The starting design is a helical minibinder of 77 residues, lying across the strands and adjoining loops of its target, a fluoroacetyl-CoA-specific thioesterase-like domain-containing protein from Actinomycetota. All structures here are predicted, and the binding outcomes are computed from their interfaces rather than measured.

Target sequence: MALEPPIPAAADYTVTEDDLATALASGDVEVLATPRVIAWCEAQTMAAVNDYVSDEETTVGMRVRVDHVNPTGLGATVRVSALLTRVDGRRLTFQVSASEINDNAEPLQIAMGQITRVIVFRNRFMERVDIS

Starting binder sequence: SRSALEILVEAFAVIAKYANADKETLKEGKKYNLGPIKKLLKELKELLKKSKNKNYKIIVEDLIKKVEAIIKRIEAQ

Backbone model:
């Protein structure tokens, strides 16, 4: 399969107690934590491209530029999407978005931005962190 | 005639500019960009008709809803 933009991924997440800022120690209010939104966005960037690299390769997160613009409460459904829009050698640029969805016709935008991943060789990358 | 990638990238740019825009930005949008944004909406709807991939449909449907909401906000100026 060719790694040619656009390549999409999307998933729905339900906000649980484990996703709250209080649970992650990233804040003291019981709302969906910014680090969790970022993690969900990264998961979708991985899902978008995981099948397009060889078994010897993977992708790792490099840069996150995400605006978390609206708070979200426990039990809400959040749709997270990632779209590969650019390939520069081993560098992969994604547009990411998170929205609260409900029975209303209009989604509420929670977060948006860009994420960069880098294609790396698994063994070479892990040698950088191994201790022998 | 525009590629799917070009349509999608423009939709993300429009949302980034207008989704949380102040009144001044929306008034400028009404004056200069409403026509192009309406054309983008039409292109997104055509892209949805052609889309067979589940994830493409999810993204395109979301973009359509957001662009429709932006058009409403701009027209209200």
């Amino acid at each position: 399969m060719a790694l040619e933009p656009p390549i999409p991924a999307a998933a729905d997440y339900t906000v649980t107690e484990d996703d709250l800022a209080t649970a992650l120690a990233s804040g003291d209010v019981e709302v969906l934590a910014t680090p969790r939104v970022i993690a969900w966005c990264e998961a979708q960037t991985m899902a978008a491209v995981n099948d397009y690299v060889s078994d010897e390769e993977t992708t790792v997160g490099m840069r996150v530029r995400v605006d978390h613009v609206n708070p979200t409460g426990l039990g809400a459904t959040v749709r997270v999407s990632a779209l590969l829009t650019r390939v520069d050698g081993r560098r992969l640029t994604f547009q990411v978005s998170a929205s609260e969805i409900n029975d209303n016709a209009e989604p509420l935008q929670i977060a948006m931005g860009q994420i960069t991943r880098v294609i790396v060789f698994r063994n070479r990358f892990m040698e950088r962190v191994d201790i022998s | 005639s525009r590629s799917a990638l070009e349509i999608l990238v423009e939709a993300f740019a429009v949302i980034a500019k207008y989704a949380n825009a102040d009144k001044e930005t929306l008034k400028e949008g009404k004056k200069y960009n409403l026509g192009p944004i309406k054309k983008l909406l039409k292109e997104l709807k055509e892209l949805l008709k052609k889309s067979k991939n589940k994830n493409y449909k999810i993204i395109v449907e979301d973009l359509i809803k957001k662009v429709e909401a932006i058009i409403k906000r701009i027209e209200a100026q």

From the binder's first helix, Leu5, Leu8, Val9 and Phe12 cover a patch formed by target Pro5, Pro6, Leu83, Thr85 and Gln95. From its third helix, Asn55, Tyr56, Ile58 and Ile59 lie over target Pro6, Pro8, Ala9, Ala10, Arg79 and Ser81. Further along, binder Lys65 rests on target Pro107, and Lys66 hydrogen bonds to target Ser97, Ser99 and Gln109. Each variant is made from, and compared with, the best design so far, called the parent sequence.

## Variant 1: positions 8 and 53

Here leucine 8 to isoleucine and asparagine 53 to isoleucine are examined. Predicted binding is greatly diminished. In the parent sequence, Leu8 sits against target Pro6 and Leu83, while Asn53 only grazes target Pro8. The variant cannot be placed reliably on the target, so there are no new contacts to read, and neither change can be singled out.

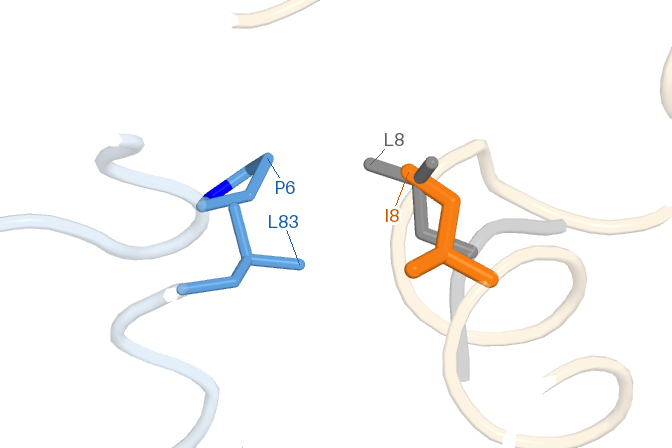
Leucine 8 to isoleucine beside target Pro6 and Leu83, with the old side chain in gray, the new one in orange and target residues in blue. These views use one predicted model apiece and draw its polar contacts as dashes; the description keeps to bonds found in a majority of the models.

## Variant 2: positions 15 and 55

There is reason to expect that isoleucine 15 to leucine with asparagine 55 to tryptophan makes binding weaker. Position 15 gives up its faint touch on target Gln109. Trp55 keeps target Pro8 and Ala9 and extends to Ala10, which binder Ile58 no longer reaches. The large ring may simply displace its neighbour.

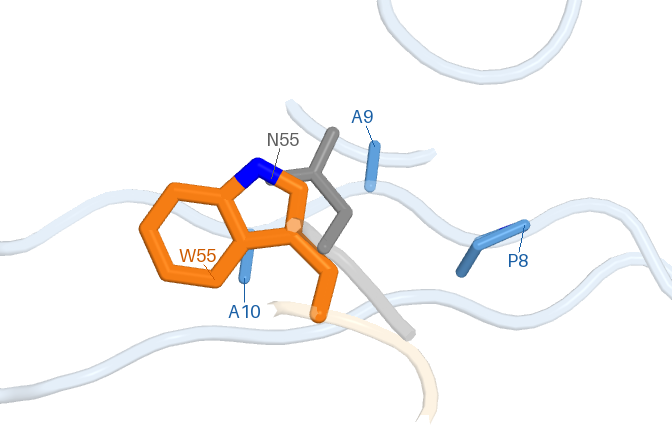
Asparagine 55 to tryptophan, with target Pro8, Ala9 and Ala10.

## Variant 3: position 53

The asparagine 53 to leucine variant is predicted to leave the binder about as able to bind. This loop position loses its marginal contact with target Pro8. Elsewhere, binder Phe12 picks up target Val96, and binder Ile15 and Ala19 settle against target Gln109, while Asn55 and Ile58 let go of target Pro8 and Ala10 respectively. These shifts appear to cancel, and the change is not kept.

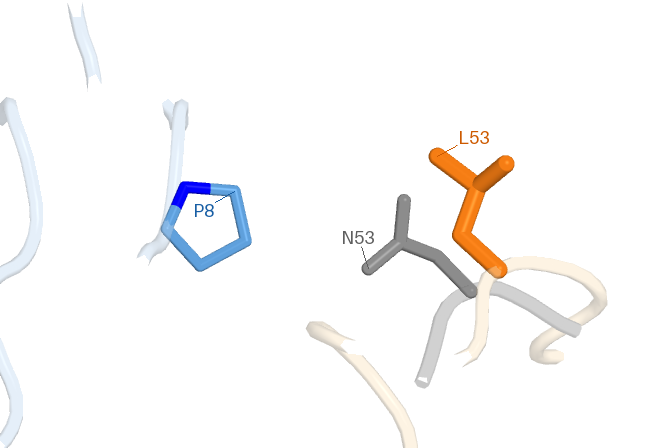
Asparagine 53 to leucine near target Pro8.

## Variant 4: positions 55 and 58

With asparagine 55 to glutamate and isoleucine 58 to tyrosine, modelled binding is sharply diminished. Asn55 lies snugly on target Pro8 and Ala9, whereas Glu55 only skims that stretch. Tyr58 retains target Ala10 but loses Arg79. A charge may sit poorly over these nonpolar residues, or the tyrosine may be too bulky.

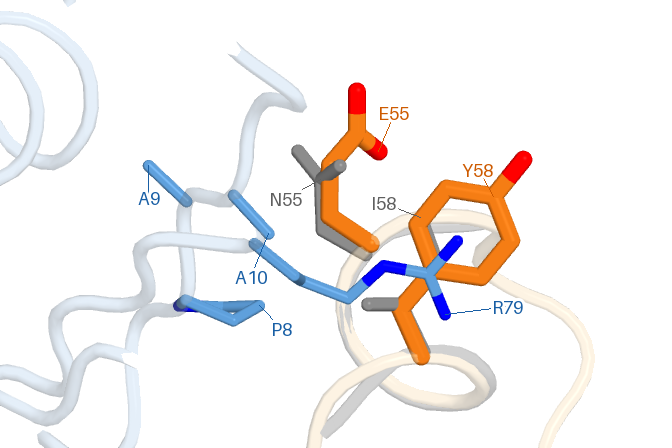
Isoleucine 58 to tyrosine and asparagine 55 to glutamate, with target Pro8, Ala9, Ala10 and Arg79.

## Variant 5: position 8

Introducing leucine 8 to histidine lowers the binder's predicted affinity. Leucine spans target Pro6 and Leu83, but histidine reaches only Leu83. Binder Val9 also comes off target Thr85, although Phe12 gains target Met112. Since this change stands alone, the likely reading is that a flat, polar ring fills this hydrophobic site less well than leucine.

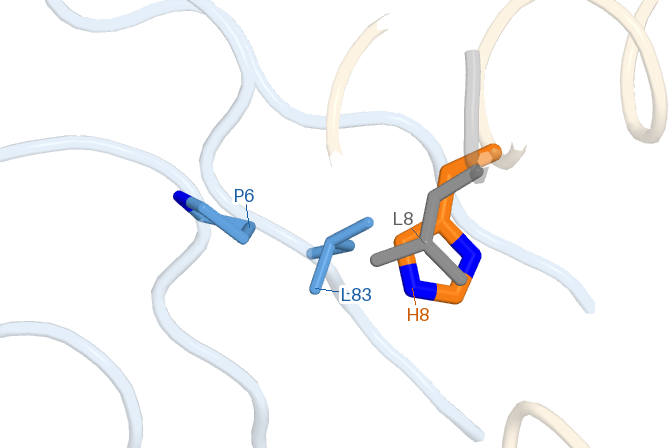
Leucine 8 to histidine, with target Pro6 and Leu83.

## Variant 6: positions 5 and 58

Relative to the parent sequence, leucine 5 to isoleucine with isoleucine 58 to alanine greatly weakens the modelled association. Leu5 normally covers target Pro5, Pro6 and Thr85, and Ile58 covers target Ala10 and Arg79. The variant finds no dependable binding position. Branching near the backbone at 5 or lost bulk at 58 could be responsible.

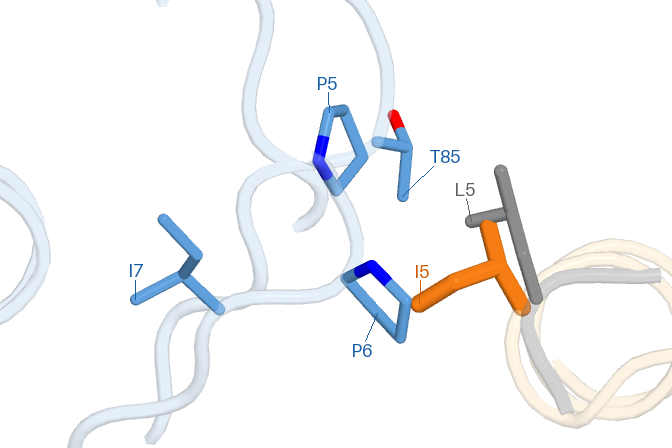
Leucine 5 to isoleucine, laid onto the earlier design's pose, with target Pro5, Pro6, Ile7 and Thr85.

## Variant 7: positions 55 and 59

Here asparagine 55 to leucine is paired with isoleucine 59 to histidine. Predicted binding falls steeply. Both original side chains touch target Pro8, with Asn55 also on target Ala9 and Ile59 on target Ser81. Altering both may unseat the third helix, but the variant's placement is too uncertain to show it.

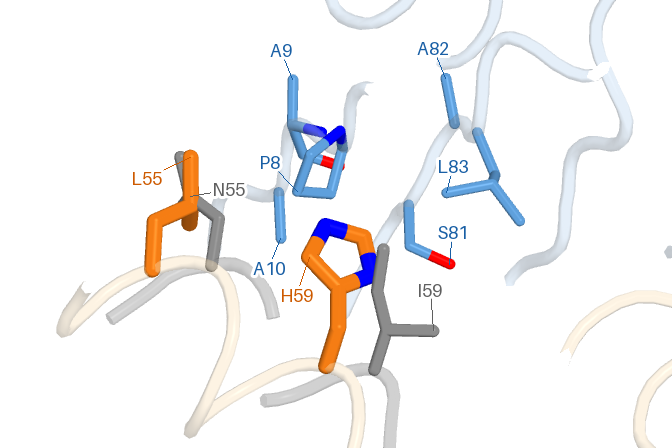
Isoleucine 59 to histidine and asparagine 55 to leucine, with target Pro8 to Ala10 and Ser81 to Leu83.

## Variant 8: positions 9 and 66

Valine 9 to leucine with lysine 66 to histidine is expected to make binding stronger. Leu9 stays on target Thr85. His66 drops lysine's hydrogen bond to target Ser97, keeps those to Ser99 and Gln109, and adds packing against Pro107 and Leu108. A ring that both hydrogen bonds and packs plausibly suits this mixed surface.

Elsewhere, binder Asn20 and Asp62 gain hydrogen bonds to target Asn70 and Ser99 respectively, and Ile15 meets target Gln109, while Leu5 leaves target Pro5 and Phe12 leaves target Leu83. Both changes enter the parent sequence.

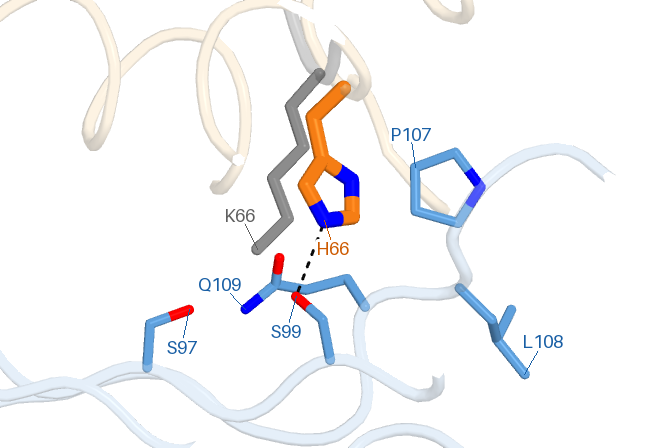
Lysine 66 to histidine, with target Ser97, Ser99, Pro107, Leu108 and Gln109.

## Variant 9: position 66

The histidine 66 to asparagine variant is predicted to be less able to bind. Asn66 holds the hydrogen bond to target Gln109 but loses the one to Ser99, along with the ring's packing from Pro107 to Gln109. Binder Phe12 and Ile59 gain target Leu83 without making up the difference. Polarity alone seems insufficient here, and histidine stays.

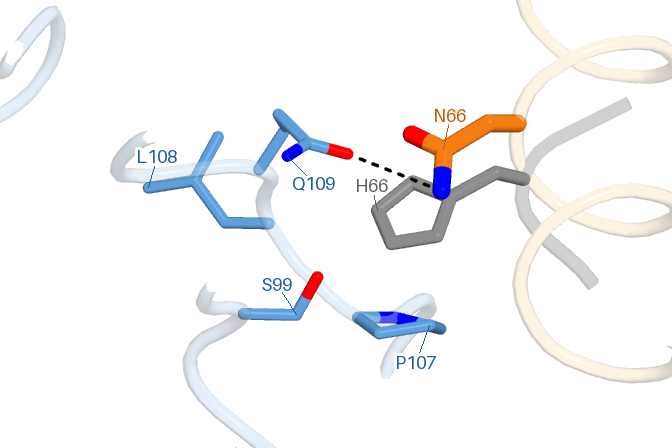
Histidine 66 to asparagine, with target Ser99, Pro107, Leu108 and Gln109.

## Variant 10: positions 58 and 65

With isoleucine 58 to proline and lysine 65 to glutamate, computed binding is roughly preserved. Pro58 still covers target Ala10 and Arg79 and adds a backbone hydrogen bond to the arginine. Glu65 rests on target Pro107 as lysine does, suggesting that this contact depends little on charge. Binder Phe12 gains target Ser97, but Asn55 loses target Pro8 and Ala9. Neither change is retained.

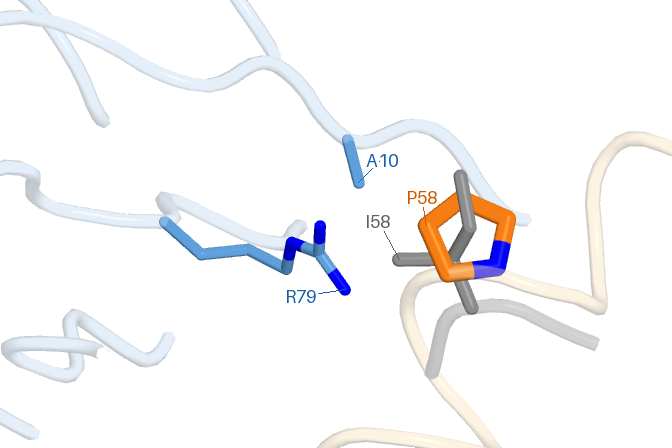
Isoleucine 58 to proline, with target Ala10 and Arg79.

## Variant 11: positions 5 and 12

Introducing leucine 5 to valine and phenylalanine 12 to threonine greatly lowers predicted affinity. Val5 keeps target Pro6 and Thr85 and adds Pro5, Thr12 keeps target Gln95, and binder Ile15 loses target Met112. These contacts hardly explain so large a drop. Both replacements are smaller and beta-branched, so they may bury less surface and support the helix less well.

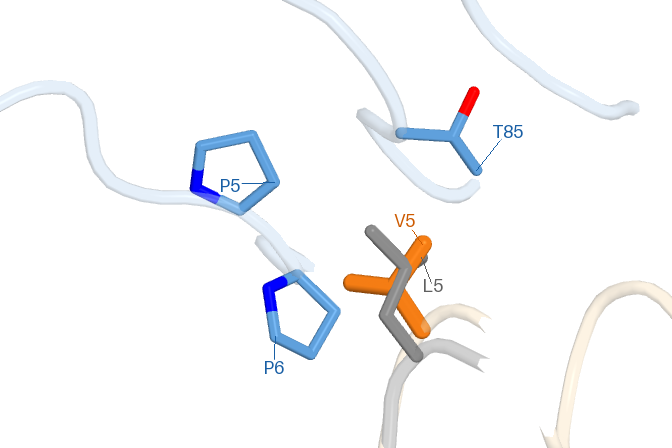
Leucine 5 to valine, with target Pro5, Pro6 and Thr85.

## Variant 12: positions 58 and 69

Relative to the parent sequence, isoleucine 58 to threonine with alanine 69 to serine leaves the modelled association essentially unaltered. Thr58, branched like isoleucine, keeps target Ala10 and Arg79. Ser69 adds a hydrogen bond to the existing contact with target Glu106, which also forms a salt bridge with binder Lys72. Such polar pairings may barely repay the cost of shedding water. The parent sequence stands.

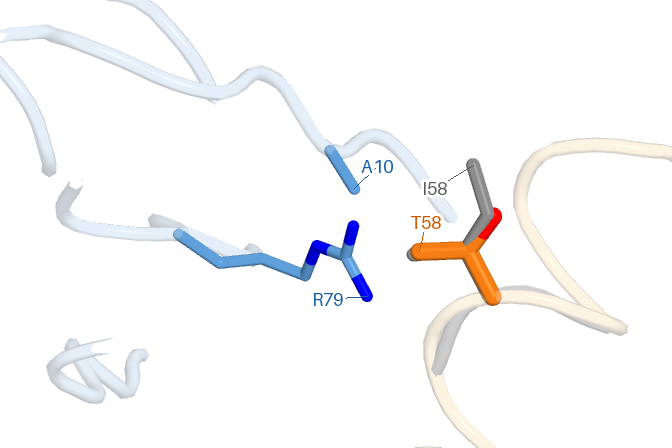
Isoleucine 58 to threonine, with target Ala10 and Arg79.

## Variant 13: position 19

Here alanine 19 to valine is examined, and it enhances predicted binding. Ala19, in a binder loop, only brushes target Gln109, whereas valine sits against both Gln109 and Val69 of the target. Binder Ala16 now meets target Met112, and Asn20 hydrogen bonds to the backbone of target Val69. The extra methyl groups seem to fill a gap and seat the loop. Val19 is carried forward.

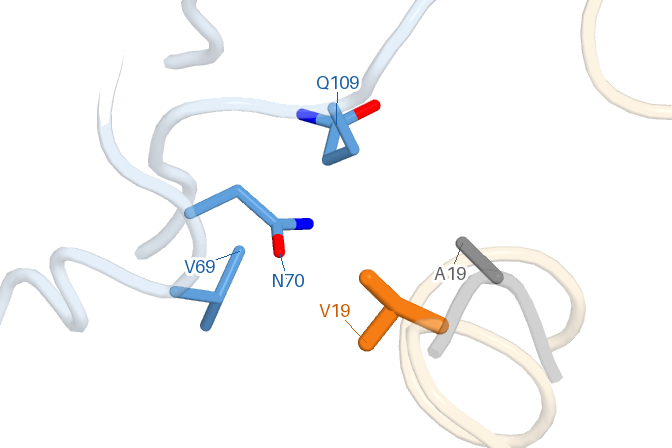
Alanine 19 to valine, with target Val69, Asn70 and Gln109.

## Variant 14: positions 9 and 59

There is reason to expect that leucine 9 to phenylalanine with isoleucine 59 to phenylalanine makes binding much weaker. Phe9 remains on target Thr85, and Phe59 adds target Leu83 to Pro8 and Ser81. Along the third helix, however, Ile58 loses target Ala10, Asp62 its hydrogen bond to target Ser99, and His66 its contact with target Leu108. The added bulk may prop that helix away from the surface.

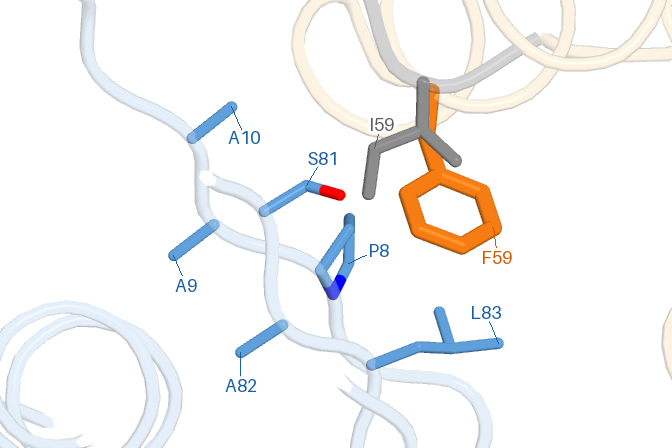
Isoleucine 59 to phenylalanine, with target Pro8 to Ala10 and Ser81 to Leu83.

## Variant 15: positions 66 and 69

Histidine 66 to serine with alanine 69 to glutamine is predicted to leave the binder less able to bind. Ser66 loses histidine's hydrogen bonds and packing, and scarcely reaches target Gln109. Gln69 hydrogen bonds to target Glu106 and the backbone of Pro107. Binder Phe12 and Ile59 gain target Leu83, but Val19 trades target Val69 for Met112, and binder Ile15 and Ala16 lose contacts. The result fits a need for the ring at 66, without isolating it.

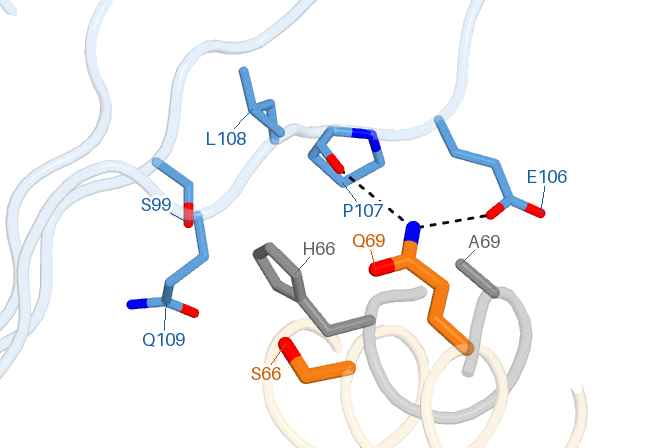
Histidine 66 to serine and alanine 69 to glutamine, with target Ser99 and Glu106 to Gln109.

## Variant 16: positions 5 and 55

With leucine 5 to serine and asparagine 55 to serine, computed binding is diminished. Leu5 rests on target Thr85 in the parent sequence, while Ser5 merely grazes target Pro5 and Pro6. Ser55 keeps the contacts with target Pro8 and Ala9, so lost hydrophobic packing at position 5 is the likelier cause.

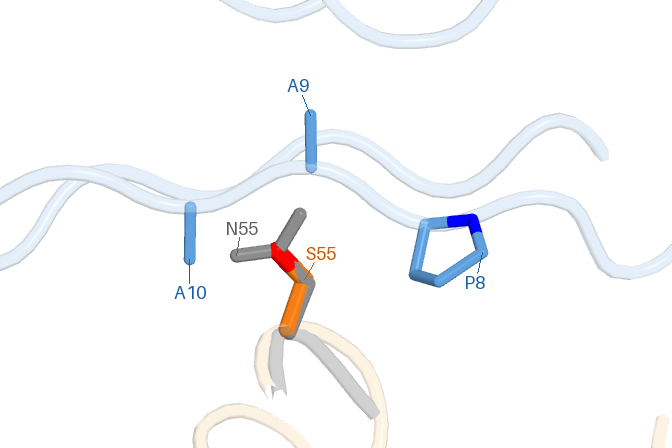
Asparagine 55 to serine, with target Pro8, Ala9 and Ala10.

## Variant 17: positions 56 and 62

Introducing tyrosine 56 to methionine and aspartate 62 to asparagine raises predicted affinity. Met56 lies on target Pro6 and Pro8 just as tyrosine does, and Asn62 keeps the hydrogen bond to target Ser99, so the contacts do not explain the gain. Flexible methionine may fit the prolines better, or a neutral amide may be easier to bury than a charge. Both changes are kept.

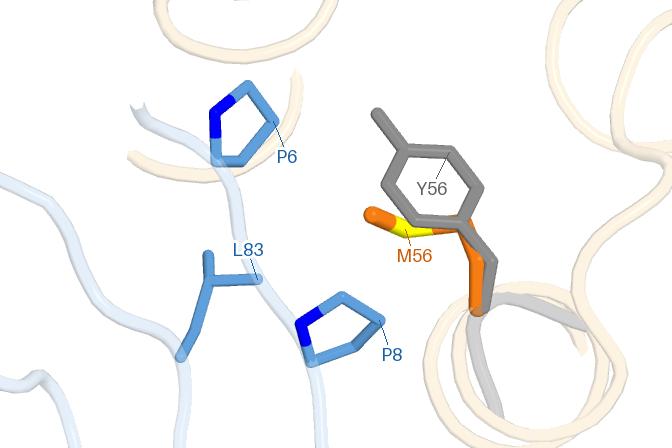
Tyrosine 56 to methionine, with target Pro6, Pro8 and Leu83.

## What this target wants from a binder

The best design is variant 17, which differs from the start by Leu9, Val19, Met56, Asn62 and His66. It is predicted to bind far better than the starting design, and its interface is modelled with confidence.

Final binder sequence: SRSALEILLEAFAVIAKYVNADKETLKEGKKYNLGPIKKLLKELKELLKKSKNKNMKIIVENLIKHVEAIIKRIEAQ

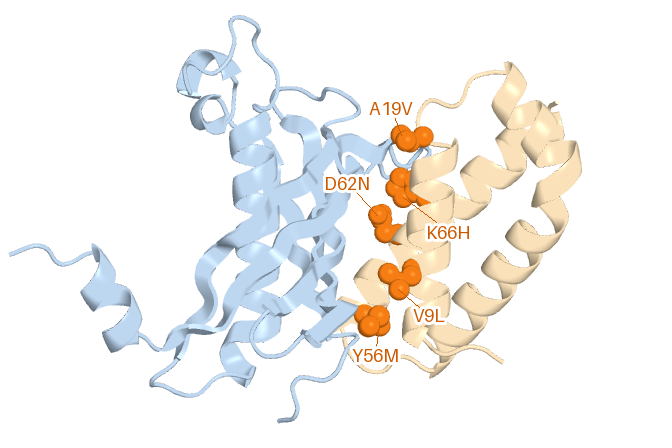
The final complex, with the target in pale blue, the binder in pale orange and side chains that differ from the start as orange spheres.

On the first helix, the predictions favor leucines at 5, 8 and 9 over target Pro6, Leu83 and Thr85, with Phe12 on target Gln95. In the following loop, they favor valine over alanine at 19, where it reaches target Val69 and Gln109 and its neighbour Asn20 hydrogen bonds to the target loop.

On the third helix, they favor a compact, neutral Asn55 and nonpolar Met56 and Ile59 around target Pro8, then Asn62 bonding to target Ser99. Position 66 does best with histidine, which combines hydrogen bonds to target Ser99 and Gln109 with packing on Pro107 and Leu108. Position 58 tolerates proline or threonine, both of which retain target Ala10 and Arg79, and position 65 accepts either charge in the pairing tried. Extra polar contacts with target Glu106 bring no evident gain.

The predictions argue against histidine at 8 and small polar residues at 66. They also disfavor smaller or beta-branched replacements at 5, 8 and 12, rings at 9 and 59, tyrosine or alanine at 58, and bulk or charge at 55, although these warnings rest on paired changes and are less certain for any one position.